Target, a siderophore-interacting protein from Microbacterium (possibly one domain of it): MSRPSGGSWLHRSARGAVSGSAGHGRAVGELAAAARAGDAAGVAQLLRPGVMLTVDGGGVVAAPDVAVEGVMPVASFLVDLLTQPRAAVRVESVNGVPGIVVCRDGRVVGVLSVRVRGRRILEAWLVANPDKLTRWTC

Starting design, a 64-residue minibinder: SKEIEEAKKAIEKIKDKISEEDLKILEEIVKEGKMPYIIKYKGDLYIFFSLEDIKIFADQILNQ

Here is the predicted structure of the unmutated complex.
């Protein structure tokens, strides 16, 4: 069982936004744009050293039992996620702040929530478990 | 436990404001289902990783 560090994720992800969603929204928008462009270096610029990404893939998406750690491993994962064939990427409200929804073939296949600290992403959670996404279409 | 009781109280406060499907998900979280879980409420997505997240969610939608 893997869990975000430090208390409630919902509370902590919302607190990462500067002046509401301005700084958080900018980081998410830039993340989406860089990752969709296949620009792993650009994604890396948005990540803090020691960034952690946790994935709930439900056995369908390859997900380690532990978090993906480190600027380049996380950047590569996010680029691979957002450049999948027939994937559409939307910035939507997740836990009260901007997050990323990945759609494929009319279905939500991933919901990414991030925590931002000092304009860079400190921690991220991806829900990609099909059993938990069946209610959502695009 | 105290966390479970607080989560149940929070759900009671908001059960009339959410769909039956969302209520079922919140009740699944209380029964120690596999986390995380996702709810869509008024166009916004909410990811739950703990019982505390239920309390925070309830406070947020009651304060709008």

The site is a largely nonpolar sheet surface on the target, including V94, V111, W125 and V127, bordered by K132, R135 and W136. Binder strand 2 pairs with the backbone of target S93 and N95, while strand 1 and nearby loops cover the sheet. Binder helix 2 forms salt bridges to target R135, and helix 3 meets the target's N-terminal segment. All structures and binding changes here are computed, and none is confirmed by measurement.

## Candidate 1: I38R and F49W

The binder is altered by I38R and F49W, and its predicted grip on the target loosens. No reliable pose emerges. In the starting design, I38 in strand 1 rests on target V111 and W136, and loop residue F49 on target P4, W9 and W125. Either a charge in a nonpolar patch or a larger ring could be responsible. Neither edit is kept.

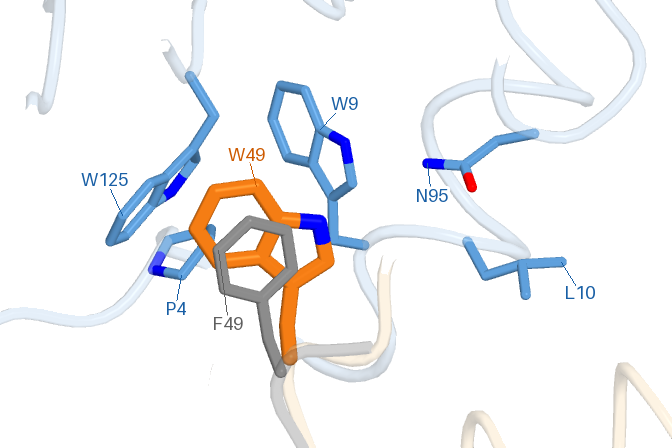
F49W overlaid on the earlier pose near target P4, W9 and W125, with the old side chain gray, the new one orange and target residues blue. Dashes in these pictures mark polar contacts in a single prediction; the text counts only contacts that most of the models share.

## Candidate 2: Y37W

With Y37W introduced, predicted affinity rises. The loop tyrosine has no consistent target contact, whereas tryptophan lies against target K132, although binder K34 loses its backbone hydrogen bond to that residue. The broad indole probably suits the lysine's hydrocarbon stem. This becomes the running best.

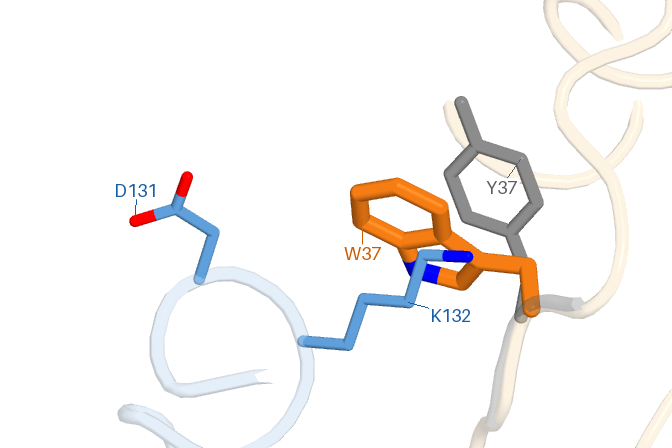
Y37W beside target D131 and K132.

## Candidate 3: I47L

I47L yields a binder predicted to grip less firmly than the running best. This strand 2 position keeps its backbone hydrogen bond to target N95 and its contact with V127, but leaves V94. Nearby contacts also rearrange, with binder P36 trading target W125 for V127. Isoleucine's shape and preference for strands may suit this spot better, and it stays.

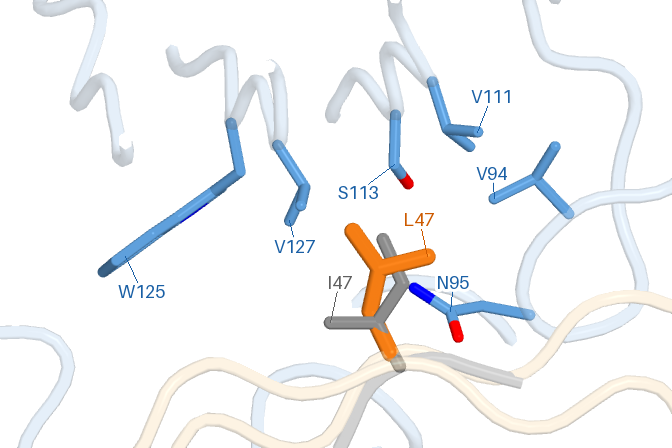
I47L among target V94, N95, V111 and V127.

## Candidate 4: D44T

Computed against the running best, D44T is about flat for binding. Both side chains sit against target S93 from strand 2, and threonine adds a hydrogen bond to it. That bond brings no evident benefit, perhaps because water competes for it. D44 is retained.

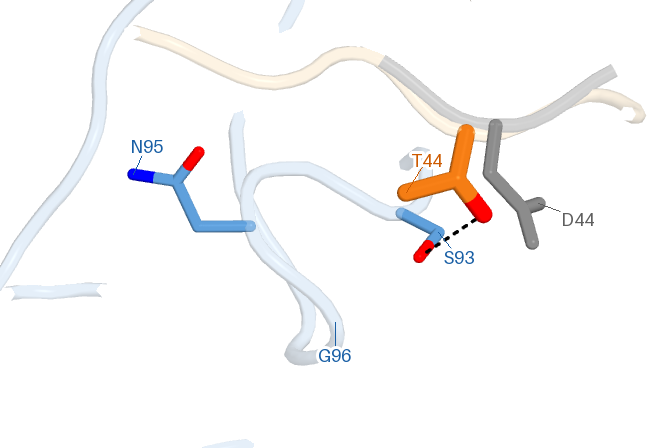
D44T near target S93, N95 and G96.

## Candidate 5: E21Y and F57I

When E21Y and F57I are introduced, the modelled complex is about as tight as before. In helix 2, tyrosine still leans on target R135 but cannot form glutamate's salt bridge. Position 57 in helix 3 only grazes the target either way. The pose moves, and helix 3 exchanges contacts at target S8 and L10 for one at R15. Losses and gains may cancel, and neither edit is kept.

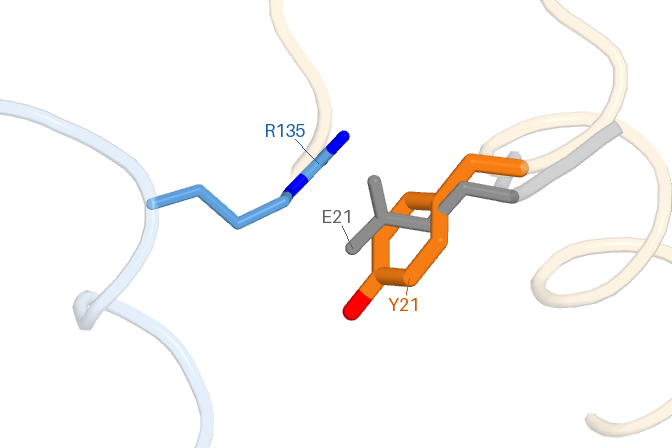
E21Y beside target R135.

## Candidate 6: P36L

The binder is altered by P36L, and its predicted grip tightens. This loop position leaves target D56 but keeps W125 and its backbone hydrogen bond to K132. Binder M35 gains a backbone bond to K132 too, while helix 3 loses contacts at target S8 and L10. Leucine may fit the aromatic surface better while freeing the loop from proline's constraint. This becomes the running best.

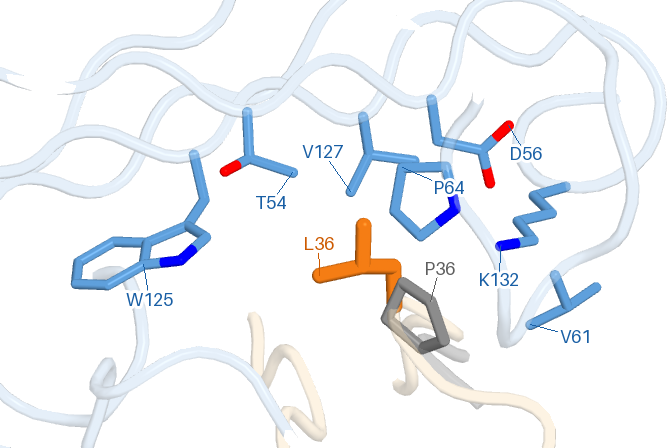
P36L near target D56, W125, V127 and K132.

## Candidate 7: K40E and F48P

With K40E and F48P introduced, predicted affinity falls sharply, and the model finds no dependable pose. In the running best, K40 in strand 1 lies on target W136 and loop residue F48 on target W9. Glutamate is a poorer partner for an aromatic face, and proline removes a ring and restricts the backbone, so either could be at fault. Both are dropped.

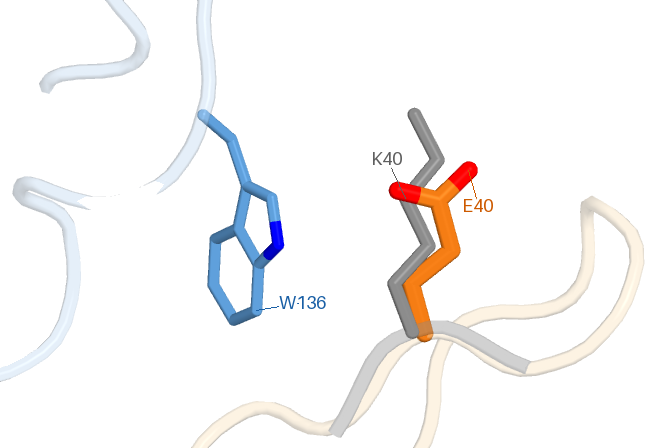
K40E overlaid on the earlier pose beside target W136.

## Candidate 8: K40Q and I47F

K40Q with I47F yields a binder predicted to grip far less firmly than the running best. Its placement is uncertain. Glutamine removes the positive charge beside target W136, and phenylalanine puts a rigid ring where isoleucine meets target V94 and V127. This pair alone cannot separate the effects, and neither edit is kept.

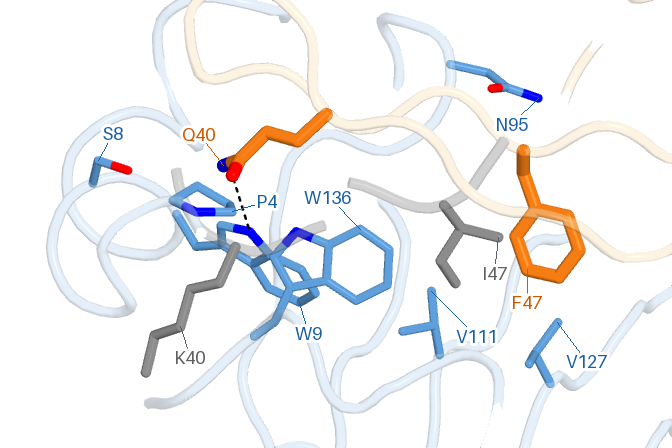
I47F and K40Q with target N95, V111, V127 and W136.

## Candidate 9: L36I and F49I

Computed against the running best, L36I with F49I is negative for binding. The pose changes. Position 36 keeps its backbone bond to target K132 but moves from W125 to T54 and D56, while position 49 holds W125 and swaps W9 for G7. Trading an aromatic partner for polar ones at 36 may be costly, though the edits are not tested apart. Both are dropped.

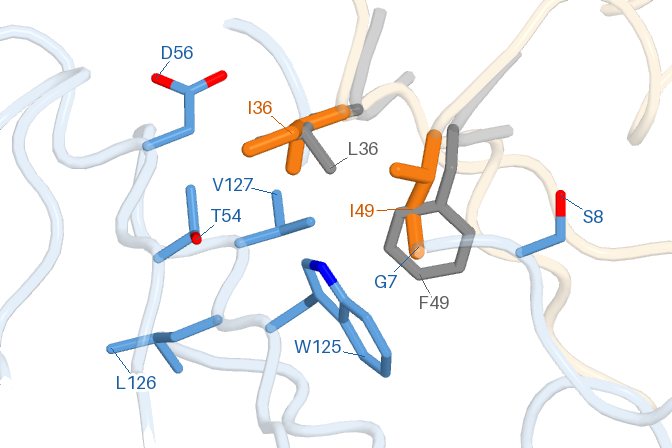
L36I and F49I near target G7, T54, D56 and W125.

## Candidate 10: I38F and F49N

When I38F and F49N are introduced, the modelled complex is much weaker and has no trustworthy pose. Phenylalanine may crowd the space I38 fills between target V111, V127 and W136. Asparagine, meanwhile, offers a polar group where F49 meets target W9 and W125. The running best stands.

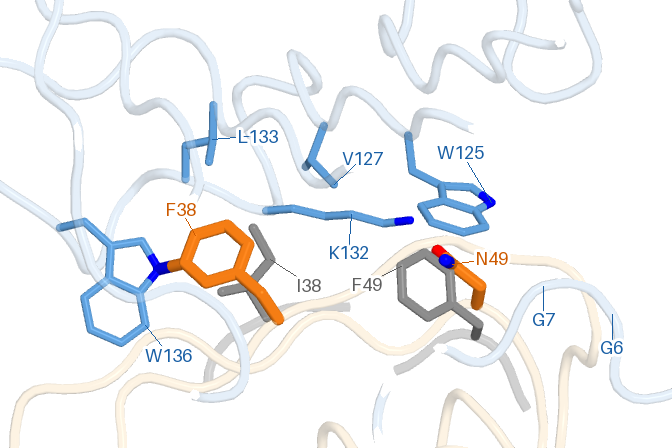
I38F and F49N near target W125, V127, L133 and W136.

## Candidate 11: I47F

The binder is altered by I47F alone, and its predicted grip loosens. The ring keeps isoleucine's contacts with target V94, N95 and V127 and also reaches V111, S113 and W125, but the binder shifts. The extra bulk probably displaces it from a better fit. The milder loss than in candidate 8 suggests that K40Q contributes there. I47 stays.

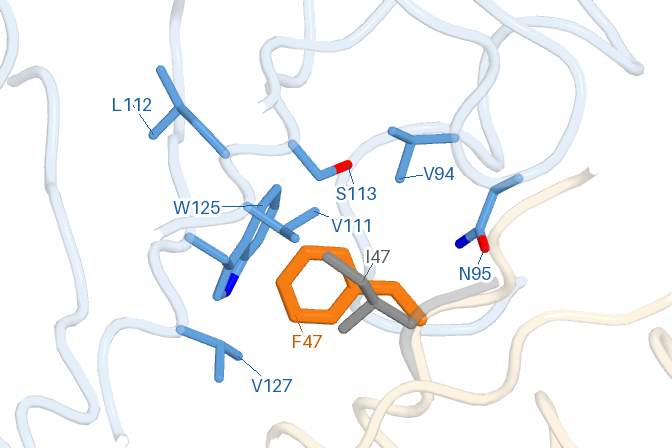
I47F among target V94, V111, S113, W125 and V127.

## Candidate 12: I47T and F49Y

With I47T and F49Y introduced, predicted affinity falls steeply, leaving no credible pose. Threonine keeps isoleucine's branching but brings a hydroxyl toward target V94 and V127. Tyrosine adds another where F49 meets target W9 and W125. Burying either without a partner could be costly, and neither edit is kept.

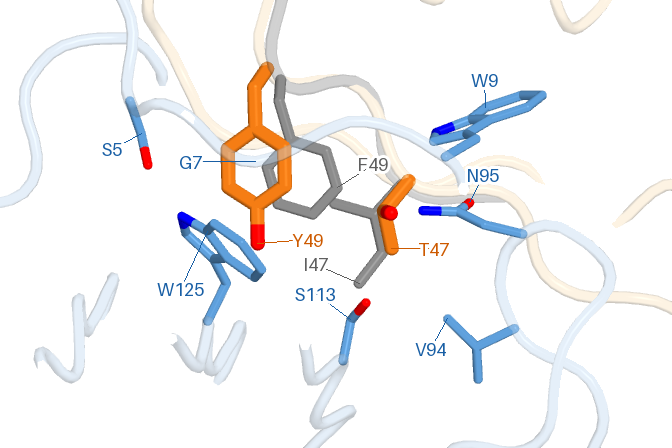
I47T and F49Y overlaid on the earlier pose near target W9, V94 and W125.

## Candidate 13: M35N and F49P

M35N with F49P yields a binder predicted to grip more firmly than the running best. Loop position 35 loses its backbone bond to target K132 and now only brushes it, while proline at 49 keeps target W125 and releases W9. The binder resettles, bringing L36 onto target V127 and I38 onto L133. This added nonpolar packing may explain the gain, which cannot be assigned to either edit. Both enter the running best.

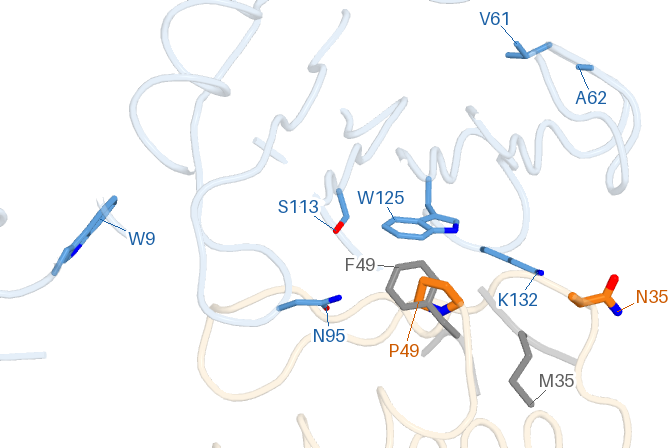
M35N and F49P near target W9, W125 and K132.

## Candidate 14: E21V and L36W

Computed against the running best, E21V with L36W is negative for binding. Position 21 only skims target R135 before and after. Tryptophan at 36 extends leucine's reach to target T54, V55 and L126 but loses the backbone bond to K132, although binder N35 gains a hydrogen bond there. The ring may be too large for the loop to seat well. Both edits are dropped.

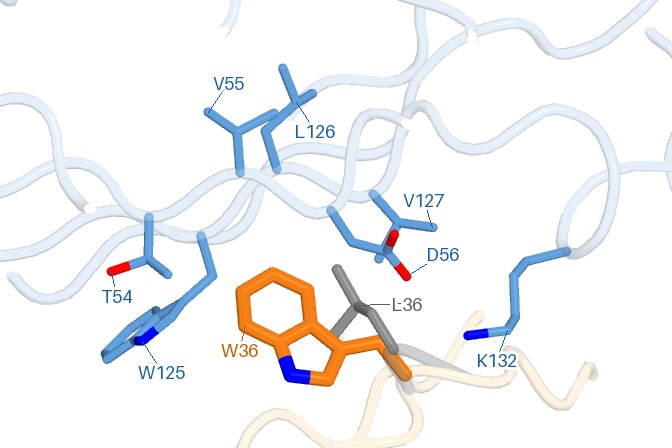
L36W near target T54, D56, W125, V127 and K132, with the old binder overlaid on the new pose.

## Candidate 15: I38D

When I38D is introduced, the modelled complex is much weaker, and the binder cannot be placed with confidence. I38 sits among target V111, V127, K132, L133 and W136. Aspartate would likely lose that packing and bury a charge in mostly nonpolar surroundings. I38 remains in the running best.

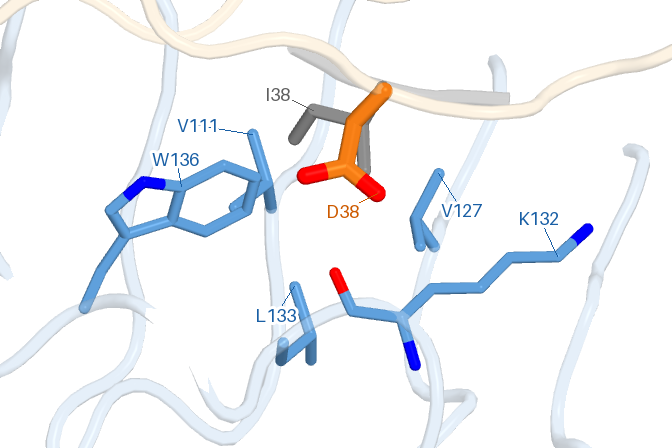
I38D overlaid on the earlier pose among target V111, V127, L133 and W136.

## Candidate 16: L36P

The binder is altered by L36P, and its predicted grip loosens greatly. The restored proline keeps target D56 and the backbone bond to K132 but loses W125 and V127 as the pose moves. New contacts from binder I25 to target R135 and binder D44 to target S93 evidently do not compensate. This agrees with candidate 6, and L36 stays.

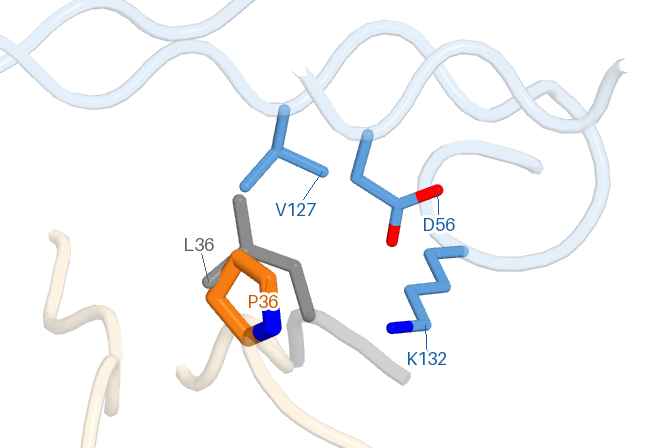
L36P near target D56, V127 and K132, with the old binder overlaid on the new pose.

## Candidate 17: D22F

With D22F introduced, predicted affinity falls sharply, and no reliable pose remains. D22 in helix 2 forms a salt bridge with target R135 that phenylalanine cannot make. Given candidate 5, D22 appears to be the more important of the neighboring acids, although the ring's bulk may also hurt. D22 is retained.

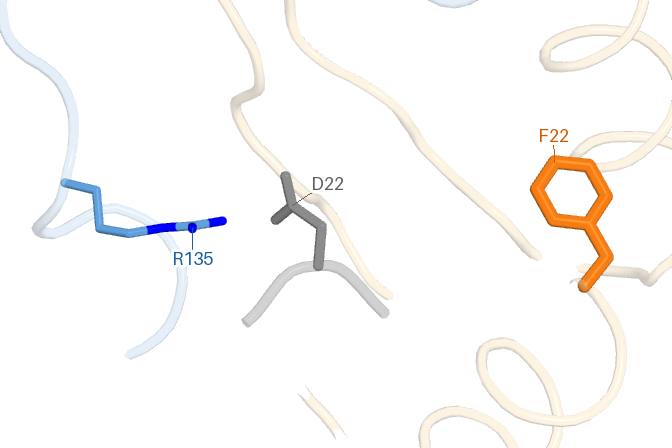
D22F overlaid on the earlier pose beside target R135.

## Candidate 18: I38V and L45Y

I38V with L45Y yields a binder predicted to grip far more firmly than the running best. Valine keeps target V111, V127 and W136 but lets go of K132 and L133. In strand 2, tyrosine preserves the backbone pairing with target S93 and N95 and the contacts with V111 and W136, and adds V94 and V101. The smaller residue may make room for the larger, but neither is tested alone. This becomes the running best.

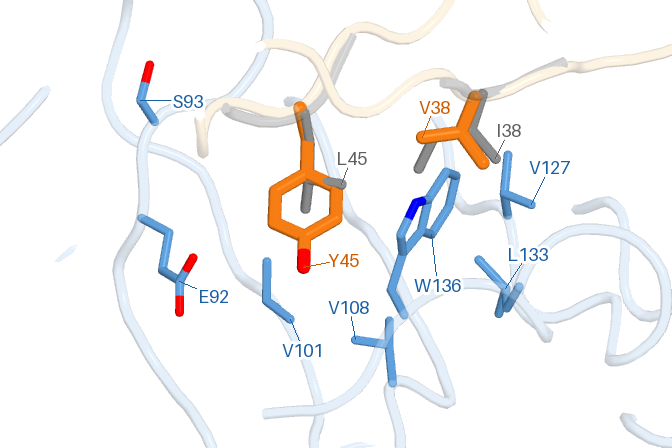
I38V and L45Y near target S93, V101, V127 and W136, with the old binder overlaid on the new pose.

## Candidate 19: N35A

Computed against the running best, N35A is about flat for binding. Asparagine and alanine both make only glancing contact with target K132, so the amide seems to contribute little at this loop position. N35 is retained.

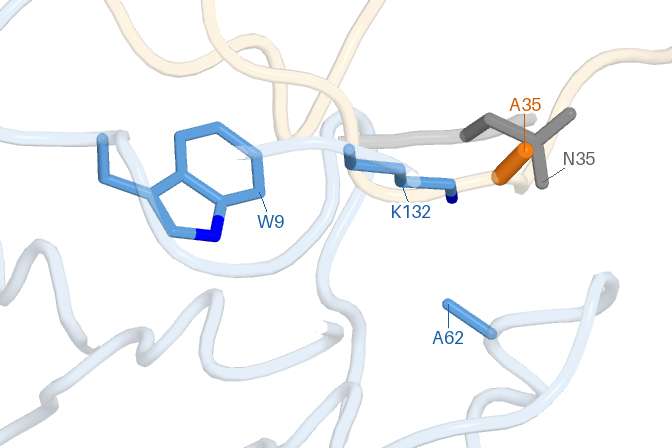
N35A near target W9, A62 and K132.

## The resulting design

The overall best is candidate 18, which carries M35N, P36L, Y37W, I38V, L45Y and F49P. It has a confidently modelled interface and is predicted to bind far better than the starting design.

Final sequence: SKEIEEAKKAIEKIKDKISEEDLKILEEIVKEGKNLWVIKYKGDYYIFPSLEDIKIFADQILNQ

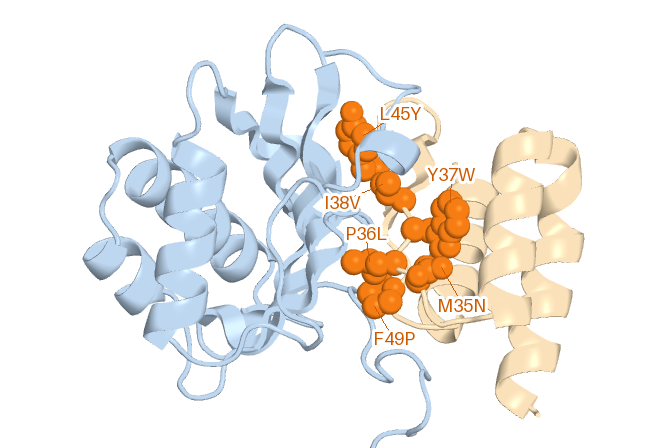
The final complex, with the target pale blue, the binder pale orange and side chains that differ from the start as orange spheres.

## What the target wants

The predictions favor a binder strand paired with target S93 and N95, with closely fitted side chains over the adjoining sheet. At binder position 38 they favor a compact, branched, nonpolar residue against target V111, V127 and W136, best seen as valine together with tyrosine at 45. Position 47 prefers isoleucine over leucine or phenylalanine.

In the binder's loops, the predictions favor leucine at 36 on target W125 and V127, tryptophan at 37 on K132, and proline at 49 on W125, the last tested only with M35N. At the rim, they support keeping D22 opposite target R135 and, less certainly, K40 on target W136. Binder positions 21, 35 and 44 appear more tolerant.

The changes to avoid, on these predictions, are a charge at 38, proline at 36 and replacing the acid at 22 with a bulky nonpolar residue. Large rings at 36, 38 and 47 appear only in designs with weaker predicted binding, so fit seems to matter more than touching extra target residues.